Scientist: The target is the WSC domain of human sialate:O-sulfotransferase 1: TATYRGCFRLPENITHAFPSSLIQANVTVGTCSGFCSQKEFPLAILRGWECYCAYPTPRFNLRDAMDSSVCGQDPEAQRLAEYCEVYQTPVQDTRC

The starting design is a 75-residue minibinder: SKDVAEIERLVKKRKFKRAIRKIRNLVSKILAAGPSEDDQKKLLEIVRLLRLMARGSKKEQKKYGEQIVKLFRQI

The two are predicted to dock like this:
Amino acid sequence: TATYRGCFRLPENITHAFPSSLIQANVTVGTCSGFCSQKEFPLAILRGWECYCAYPTPRFNLRDAMDSSVCGQDPEAQRLAEYCEVYQTPVQDTRC
Amino acid sequence: SKDVAEIERLVKKRKFKRAIRKIRNLVSKILAAGPSEDDQKKLLEIVRLLRLMARGSKKEQKKYGEQIVKLFRQI
């Protein structure tokens, strides 16, 4: 199962640095978390059609969550938004 | 394709809001069809550019729109 960690800003200039990604018509928490845990990543990052997998890094860490209502807005706006939802996969982050 | 030509026309006519909507719809259509791994990589770049286009100045919107059309033509 995946644990919700919150809503975070996701700048477009860092998405190339994520070690793994997936794009699908209907990305779900289940598919993204499963994809990322299979690859042994602790974080599953969802925005629009995309799923990104990651470890926390200085450029993308989980210290400054946005208000959760920001991510709960208009679904159409969510696909072009600068924010994302982050879930913790069952994989433990041993790199911290 | 016919959708890509319409997107190009809208970008050239500076109809960026309509172009963005058409791009979003075309991405969804291609994803539903089950794209190859190489095409998925192109779609990831298209979506990145689309978000930049949505928030850019009119000059940036034209630039990103043209880049998006170029990528669609490779799919």

How does it sit?

Colleague: Its second and third helices face the target. Binder R24, V27, S28, L31 and V47 surround target W49, while binder L31, Q40 and L44 cover target I23. Binder R51 and R55 form salt bridges with target E50 and E82, respectively. All structures and binding effects here are computed, so they are plausible estimates rather than measurements.

Scientist: Take V27F+A54F+R55L. Binder V27 rests on target W49, A54 grazes target L80, and R55 contacts target L80, A81 and E82. What happens?

Colleague: This candidate is predicted to diminish binding greatly relative to the parent, meaning the best design so far. No reliable pose emerges. Crowding or the missing arginine could be responsible.

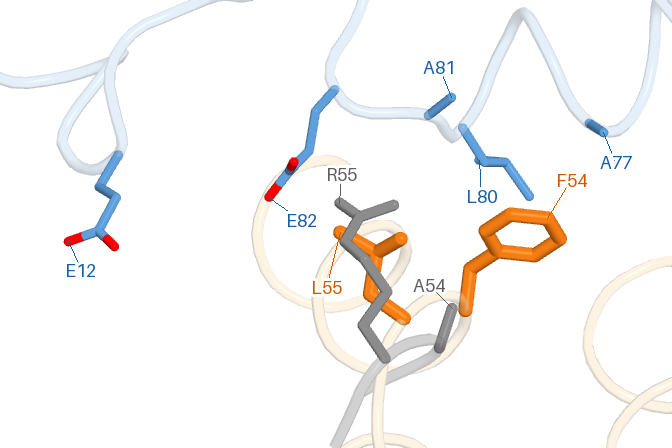
R55L and A54F near target L80, A81 and E82, with old side chains gray, new ones orange and target residues blue. Throughout, dashed lines are the polar contacts of just the one model drawn; the text goes by what most predictions agree on, which may be fewer bonds.

Scientist: What about L43Y+R55M? Binder L43 just brushes target I23, and R55 pairs with target E82.

Colleague: The pair is predicted to be damaging. Y43 packs against target I23, and M55 still touches target E82, but methionine cannot keep the salt bridge or the hydrogen bond to target L80's backbone. Binder S28 also loses its hydrogen bonds, so polar losses may outweigh the added packing.

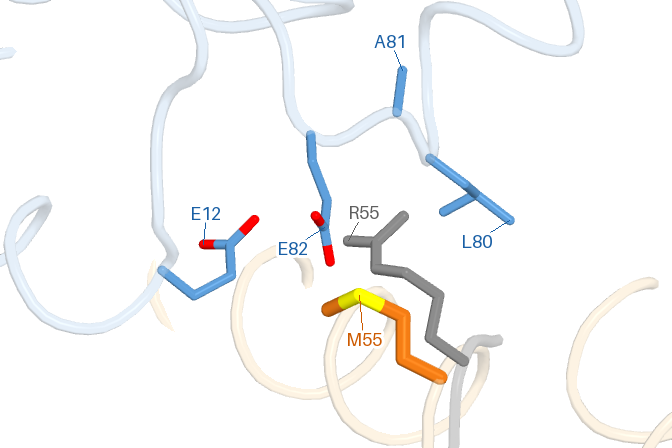
R55M beside target L80, A81 and E82.

Scientist: And R48Y? That arginine lies against target E12 and hydrogen-bonds to target H16.

Colleague: It is predicted to be tolerated, without displacing the parent. Tyrosine touches both residues but drops the hydrogen bond, which suggests that bond is dispensable.

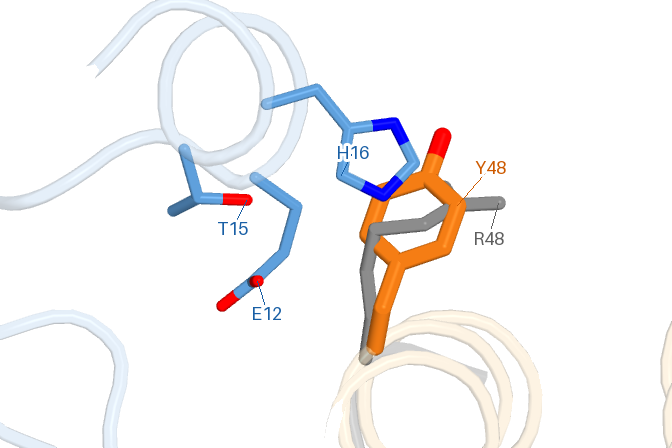
R48Y with target E12, T15 and H16.

Scientist: Q40F replaces a third-helix glutamine resting on target I23. How does it fare?

Colleague: It is predicted to destabilize the complex severely, leaving the pose uncertain. Although isoleucine is a hydrophobic neighbour, there may be no room for a rigid ring here.

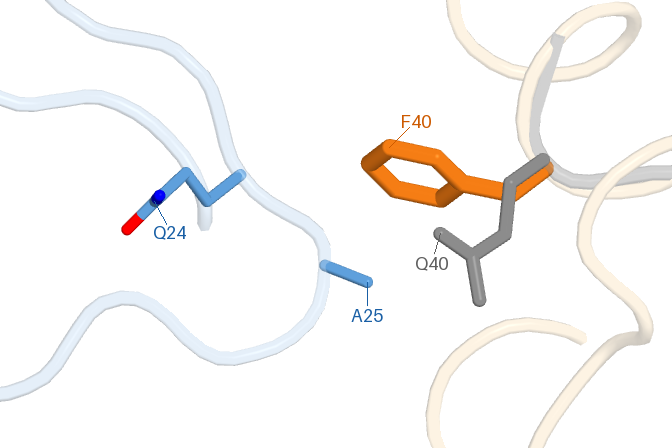
Q40F near target Q24 and A25, with the old binder overlaid on the new pose.

Scientist: What of V27S+Q40F+R55V, at positions touching target W49, I23 and E82, respectively?

Colleague: Binding is predicted to diminish sharply, with no dependable pose. Q40F alone does similar harm, so this says little about the other replacements.

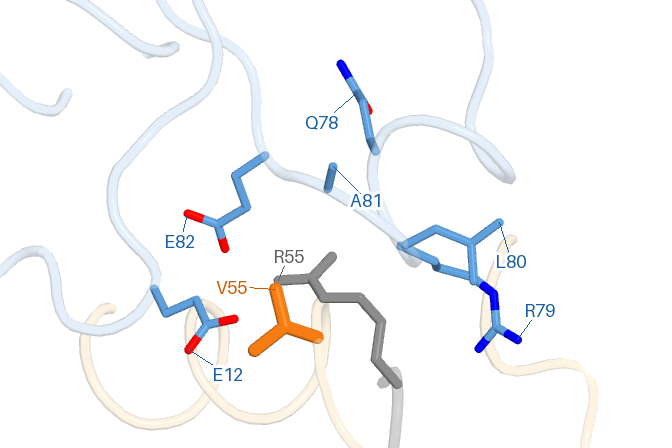
R55V with target E12 and Q78 through E82.

Scientist: Consider R24M+V27I+L44R. Binder R24 pairs with target E76 and, like V27, touches target W49. L44 meets target I23 and E50.

Colleague: Predicted binding is about unchanged. M24 lies against target W49, R79 and L80, I27 stays on the tryptophan, and R44 keeps only target I23. Long side chains seem able to preserve much of the packing. The parent stays.

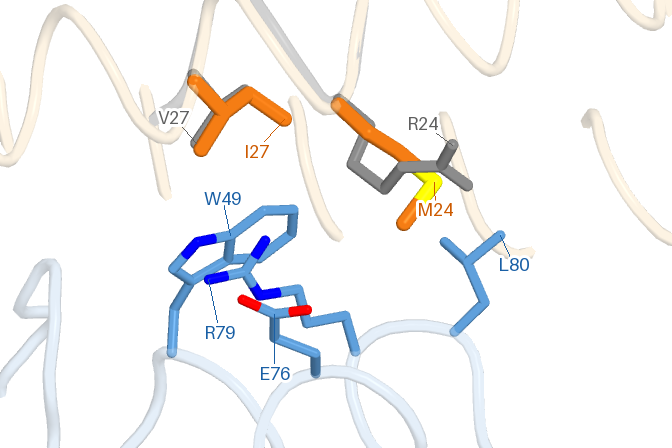
R24M and V27I around target W49, E76, R79 and L80.

Scientist: And R24E+V27I, changing both neighbours of target W49 and reversing the charge facing target E76?

Colleague: This is predicted to boost binding slightly, and it becomes the parent. E24 touches target W49 and L80, I27 keeps the tryptophan contact, and binder R51 gains a salt bridge to target E12, though S28 loses its bond to target R79. Isoleucine may fill the space better, but neither replacement is isolated.

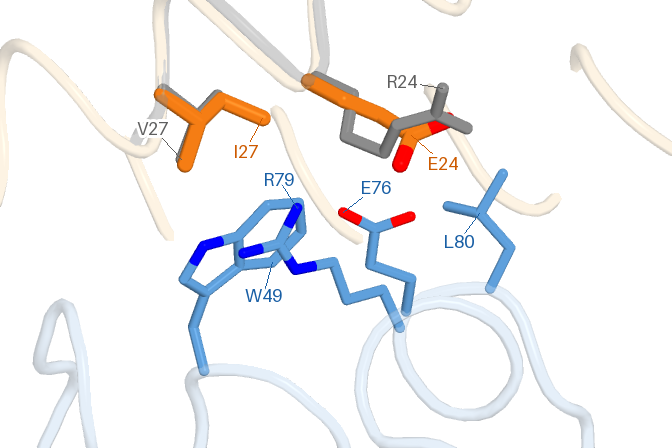
R24E and V27I around target W49, E76, R79 and L80.

Scientist: What does E24W do, where that glutamate touches target W49 and L80?

Colleague: It is predicted to be tolerated, without gain, and is not kept. The ring also reaches target E76 and R79, but binder S28 loses its bond to target W49 and salt bridges rearrange. These changes may cancel.

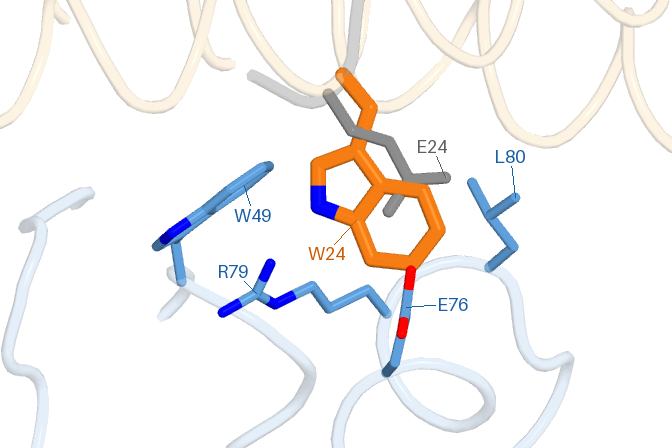
E24W among target W49, E76, R79 and L80.

Scientist: How about I27D+L31A+R51F? Binder I27 and L31 flank target W49, and R51 bridges target E12 and E50.

Colleague: The candidate is predicted to be highly damaging, and its placement is unreliable. Putting charge against tryptophan, trimming leucine and removing salt bridges could each contribute.

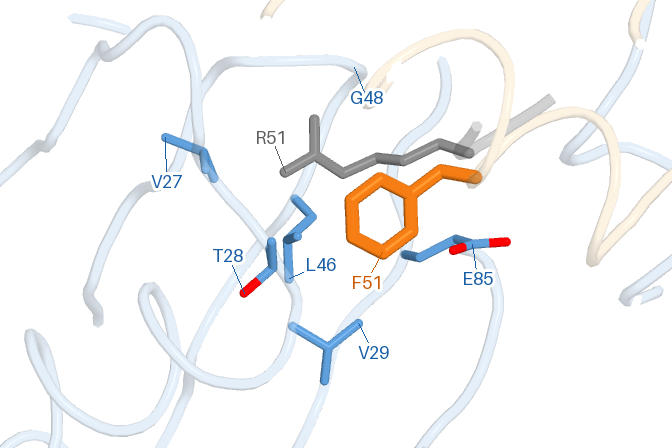
R51F near target V27, L46 and G48, with the old binder overlaid on the new pose.

Scientist: What about E24R+S28M? E24 touches target W49 and L80, and S28 hydrogen-bonds to that tryptophan.

Colleague: Together they are predicted to destabilize the complex. R24 regains its salt bridge to target E76, while M28 touches target W49 without a hydrogen bond. Position 28 may prefer a polar group, although binder R51 also loses its pairing with target E12.

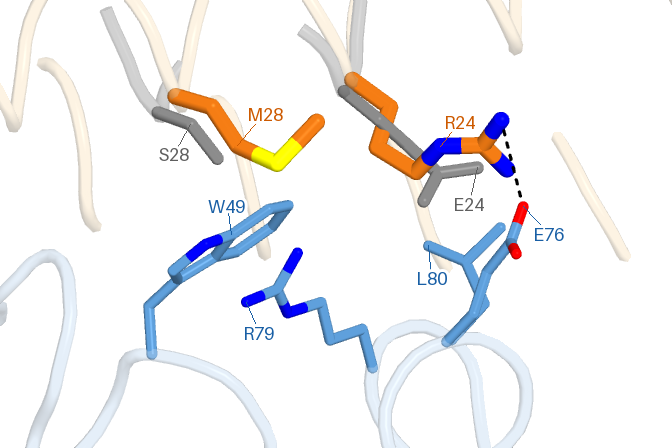
E24R and S28M near target W49, E76 and R79.

Scientist: And I27H alone, at the isoleucine against target W49?

Colleague: Predicted binding diminishes greatly, and no trustworthy pose remains. A polar ring probably fits poorly where a compact, branched hydrocarbon meets the tryptophan.

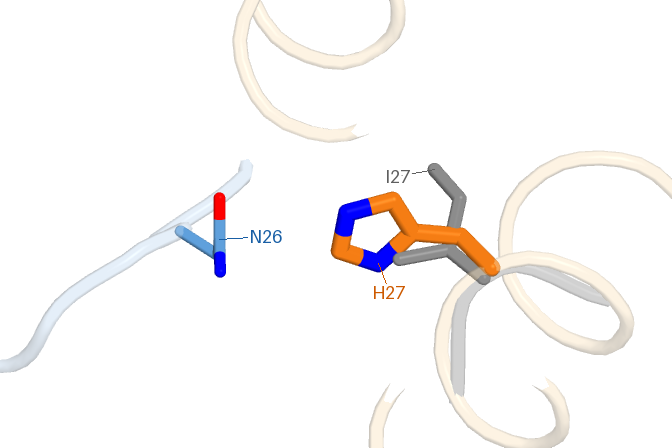
I27H near target N26, with the old binder overlaid on the new pose.

Scientist: S28Q lengthens the residue hydrogen-bonded to target W49. What follows?

Colleague: It is predicted to be slightly advantageous and is carried forward. Glutamine keeps that bond, adds one to target R79 and rests on target A25. Its extra reach with a polar tip is the likely benefit.

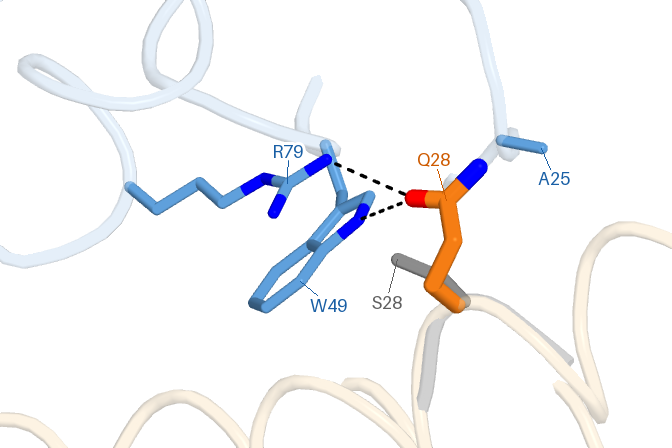
S28Q with target A25, W49 and R79.

Scientist: Take P35A+L44K+R73K. L44 touches target I23, while P35 in a loop and R73 in the fourth helix make no lasting target contact.

Colleague: These are predicted to be tolerated, leaving the parent in place. K44 keeps target I23 and hydrogen-bonds to target S21, and binder E24 pairs with target R79. Lost packing at target E12, E50 and L80 may offset that.

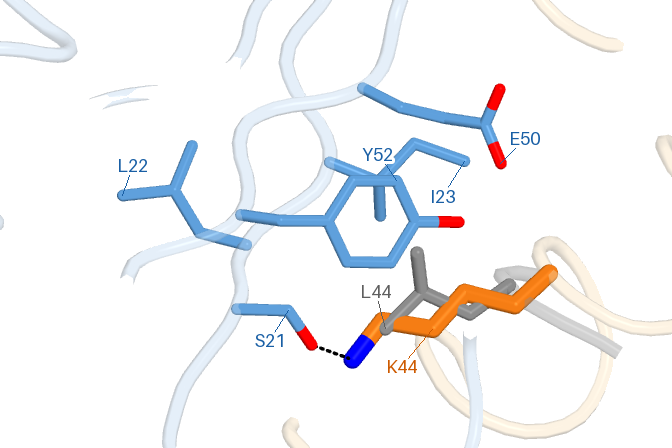
L44K beside target S21, L22 and I23.

Scientist: And R21K+I27V+R73K? Of these, only I27 steadily touches the target, at W49.

Colleague: Predicted binding hardly moves, so the parent stands. Valine still meets the tryptophan, suggesting that either branched side chain serves.

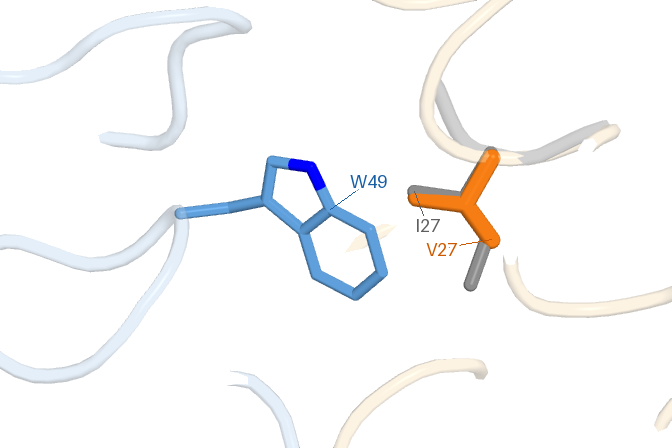
I27V against target W49.

Scientist: What of A32E+P35A+L44K? A32 grazes target A25, P35 has no steady partner, and L44 rests on target I23.

Colleague: This combination is predicted to stabilize the complex and becomes the parent. K44 lies along target S21, L22 and I23, hydrogen-bonding to the serine's side chain and backbone. Binder E24 pairs with target R79, and Q28 bonds to target A25's backbone. Lysine seems suited to this strand, but P35A+L44K gives no gain alongside R73K. E32 still only grazes the target, so the contacts don't fully explain the difference.

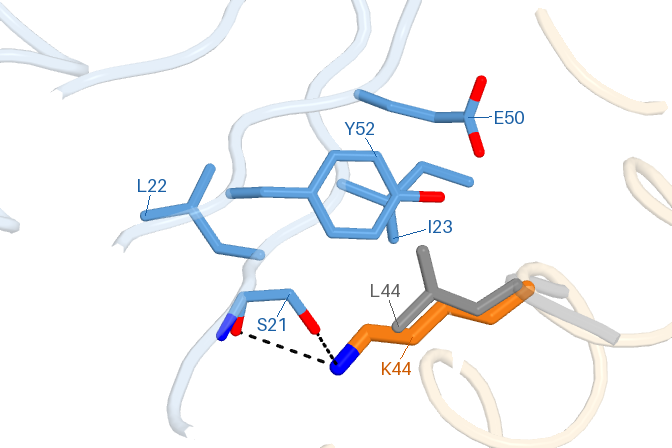
L44K with target S21, L22, I23, E50 and Y52.

Scientist: Consider E24M+R51D. E24 touches target W49 and pairs with target R79. R51 bridges target E12 and E50 and bonds to the backbone of target R79 and A81, close to the like charge of target R47.

Colleague: The candidate is predicted to diminish binding. M24 packs against target W49, R79 and L80, and D51 pairs with target R47 but gives up the arginine's network. That loss is the likelier cause, since M24 is tolerated in an earlier combination.

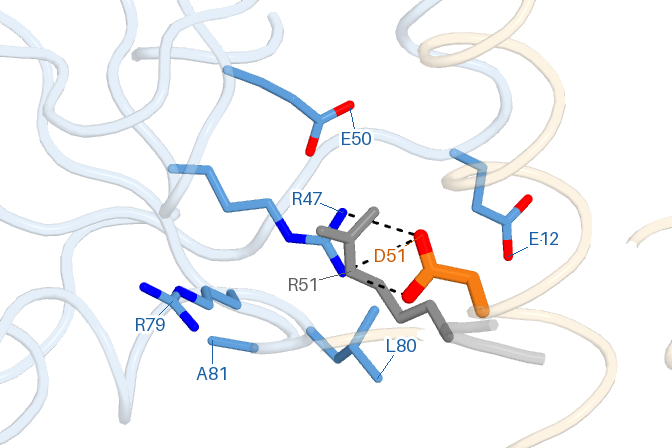
R51D among target E12, R47, E50, R79 and A81.

Scientist: How about L31N+R51P? L31 touches target I23, Q24, A25 and W49, and R51 holds that same network.

Colleague: Severe destabilization is predicted, without a credible pose. Proline may disrupt the third helix while removing the salt bridges, and asparagine probably replaces leucine's hydrophobic packing poorly.

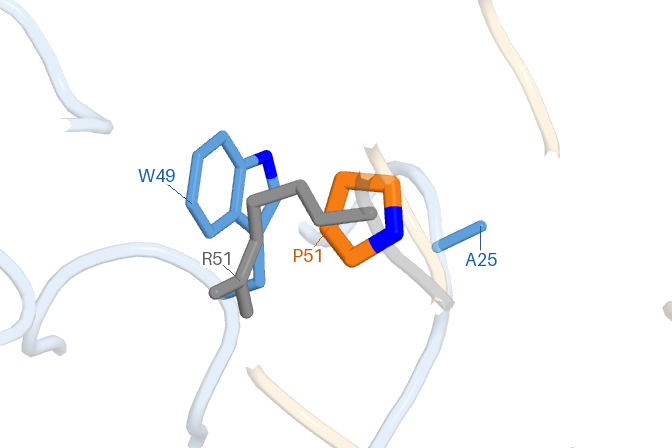
R51P near target A25 and W49, with the old binder overlaid on the new pose.

Scientist: And I27V+Q28S+E66K? I27 touches target W49, Q28 bonds to target A25, W49 and R79, and E66 in the fourth helix has no steady contact.

Colleague: It is predicted to be very damaging. V27 keeps its contact, and S28 bonds to target W49 and R79 but misses A25. Binder R48 and R51 lose contacts with target E12, and R51 its bond to target A81. Earlier changes between these residues at 27 and 28 matter little, so the size is unexplained, and E66K may contribute.

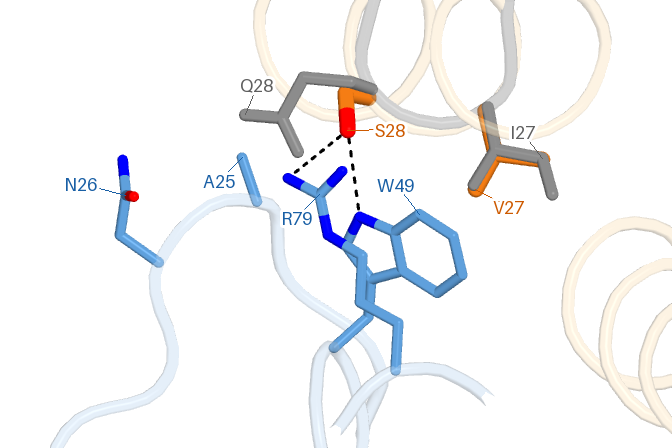
Q28S and I27V near target A25, W49 and R79.

Scientist: Which design comes out best overall?

Colleague: The one carrying R24E+V27I+S28Q+A32E+P35A+L44K, which is predicted to boost binding greatly over the start, with a confidently modelled interface: SKDVAEIERLVKKRKFKRAIRKIENLIQKILEAGASEDDQKKLKEIVRLLRLMARGSKKEQKKYGEQIVKLFRQI

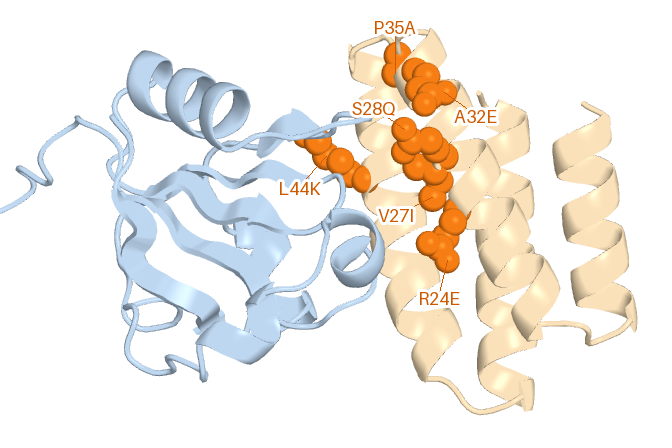
The whole final complex, with the target pale blue, the binder pale orange and side chains that differ from the start as orange spheres.

Scientist: So what does this target want from a binder?

Colleague: The predictions favor a hydrophobic centre around target W49 and I23, with isoleucine or valine at binder position 27, leucine at 31 and valine at 47. Around it they favor long polar side chains: glutamine at 28 for target A25, W49 and R79, and glutamine at 40 against target I23. Lysine at 44 follows the target's S21 strand, though its benefit appears only together with E32 and A35.

They also favor keeping binder R51 for target E12 and E50, and R55 for target E82, although both are only ever replaced in combination. Positions 24 and 48 are more forgiving. The clearest things to avoid are histidine at 27 and phenylalanine at 40. Combinations that shrink L31, make it polar or remove either of those arginines are also predicted to diminish binding.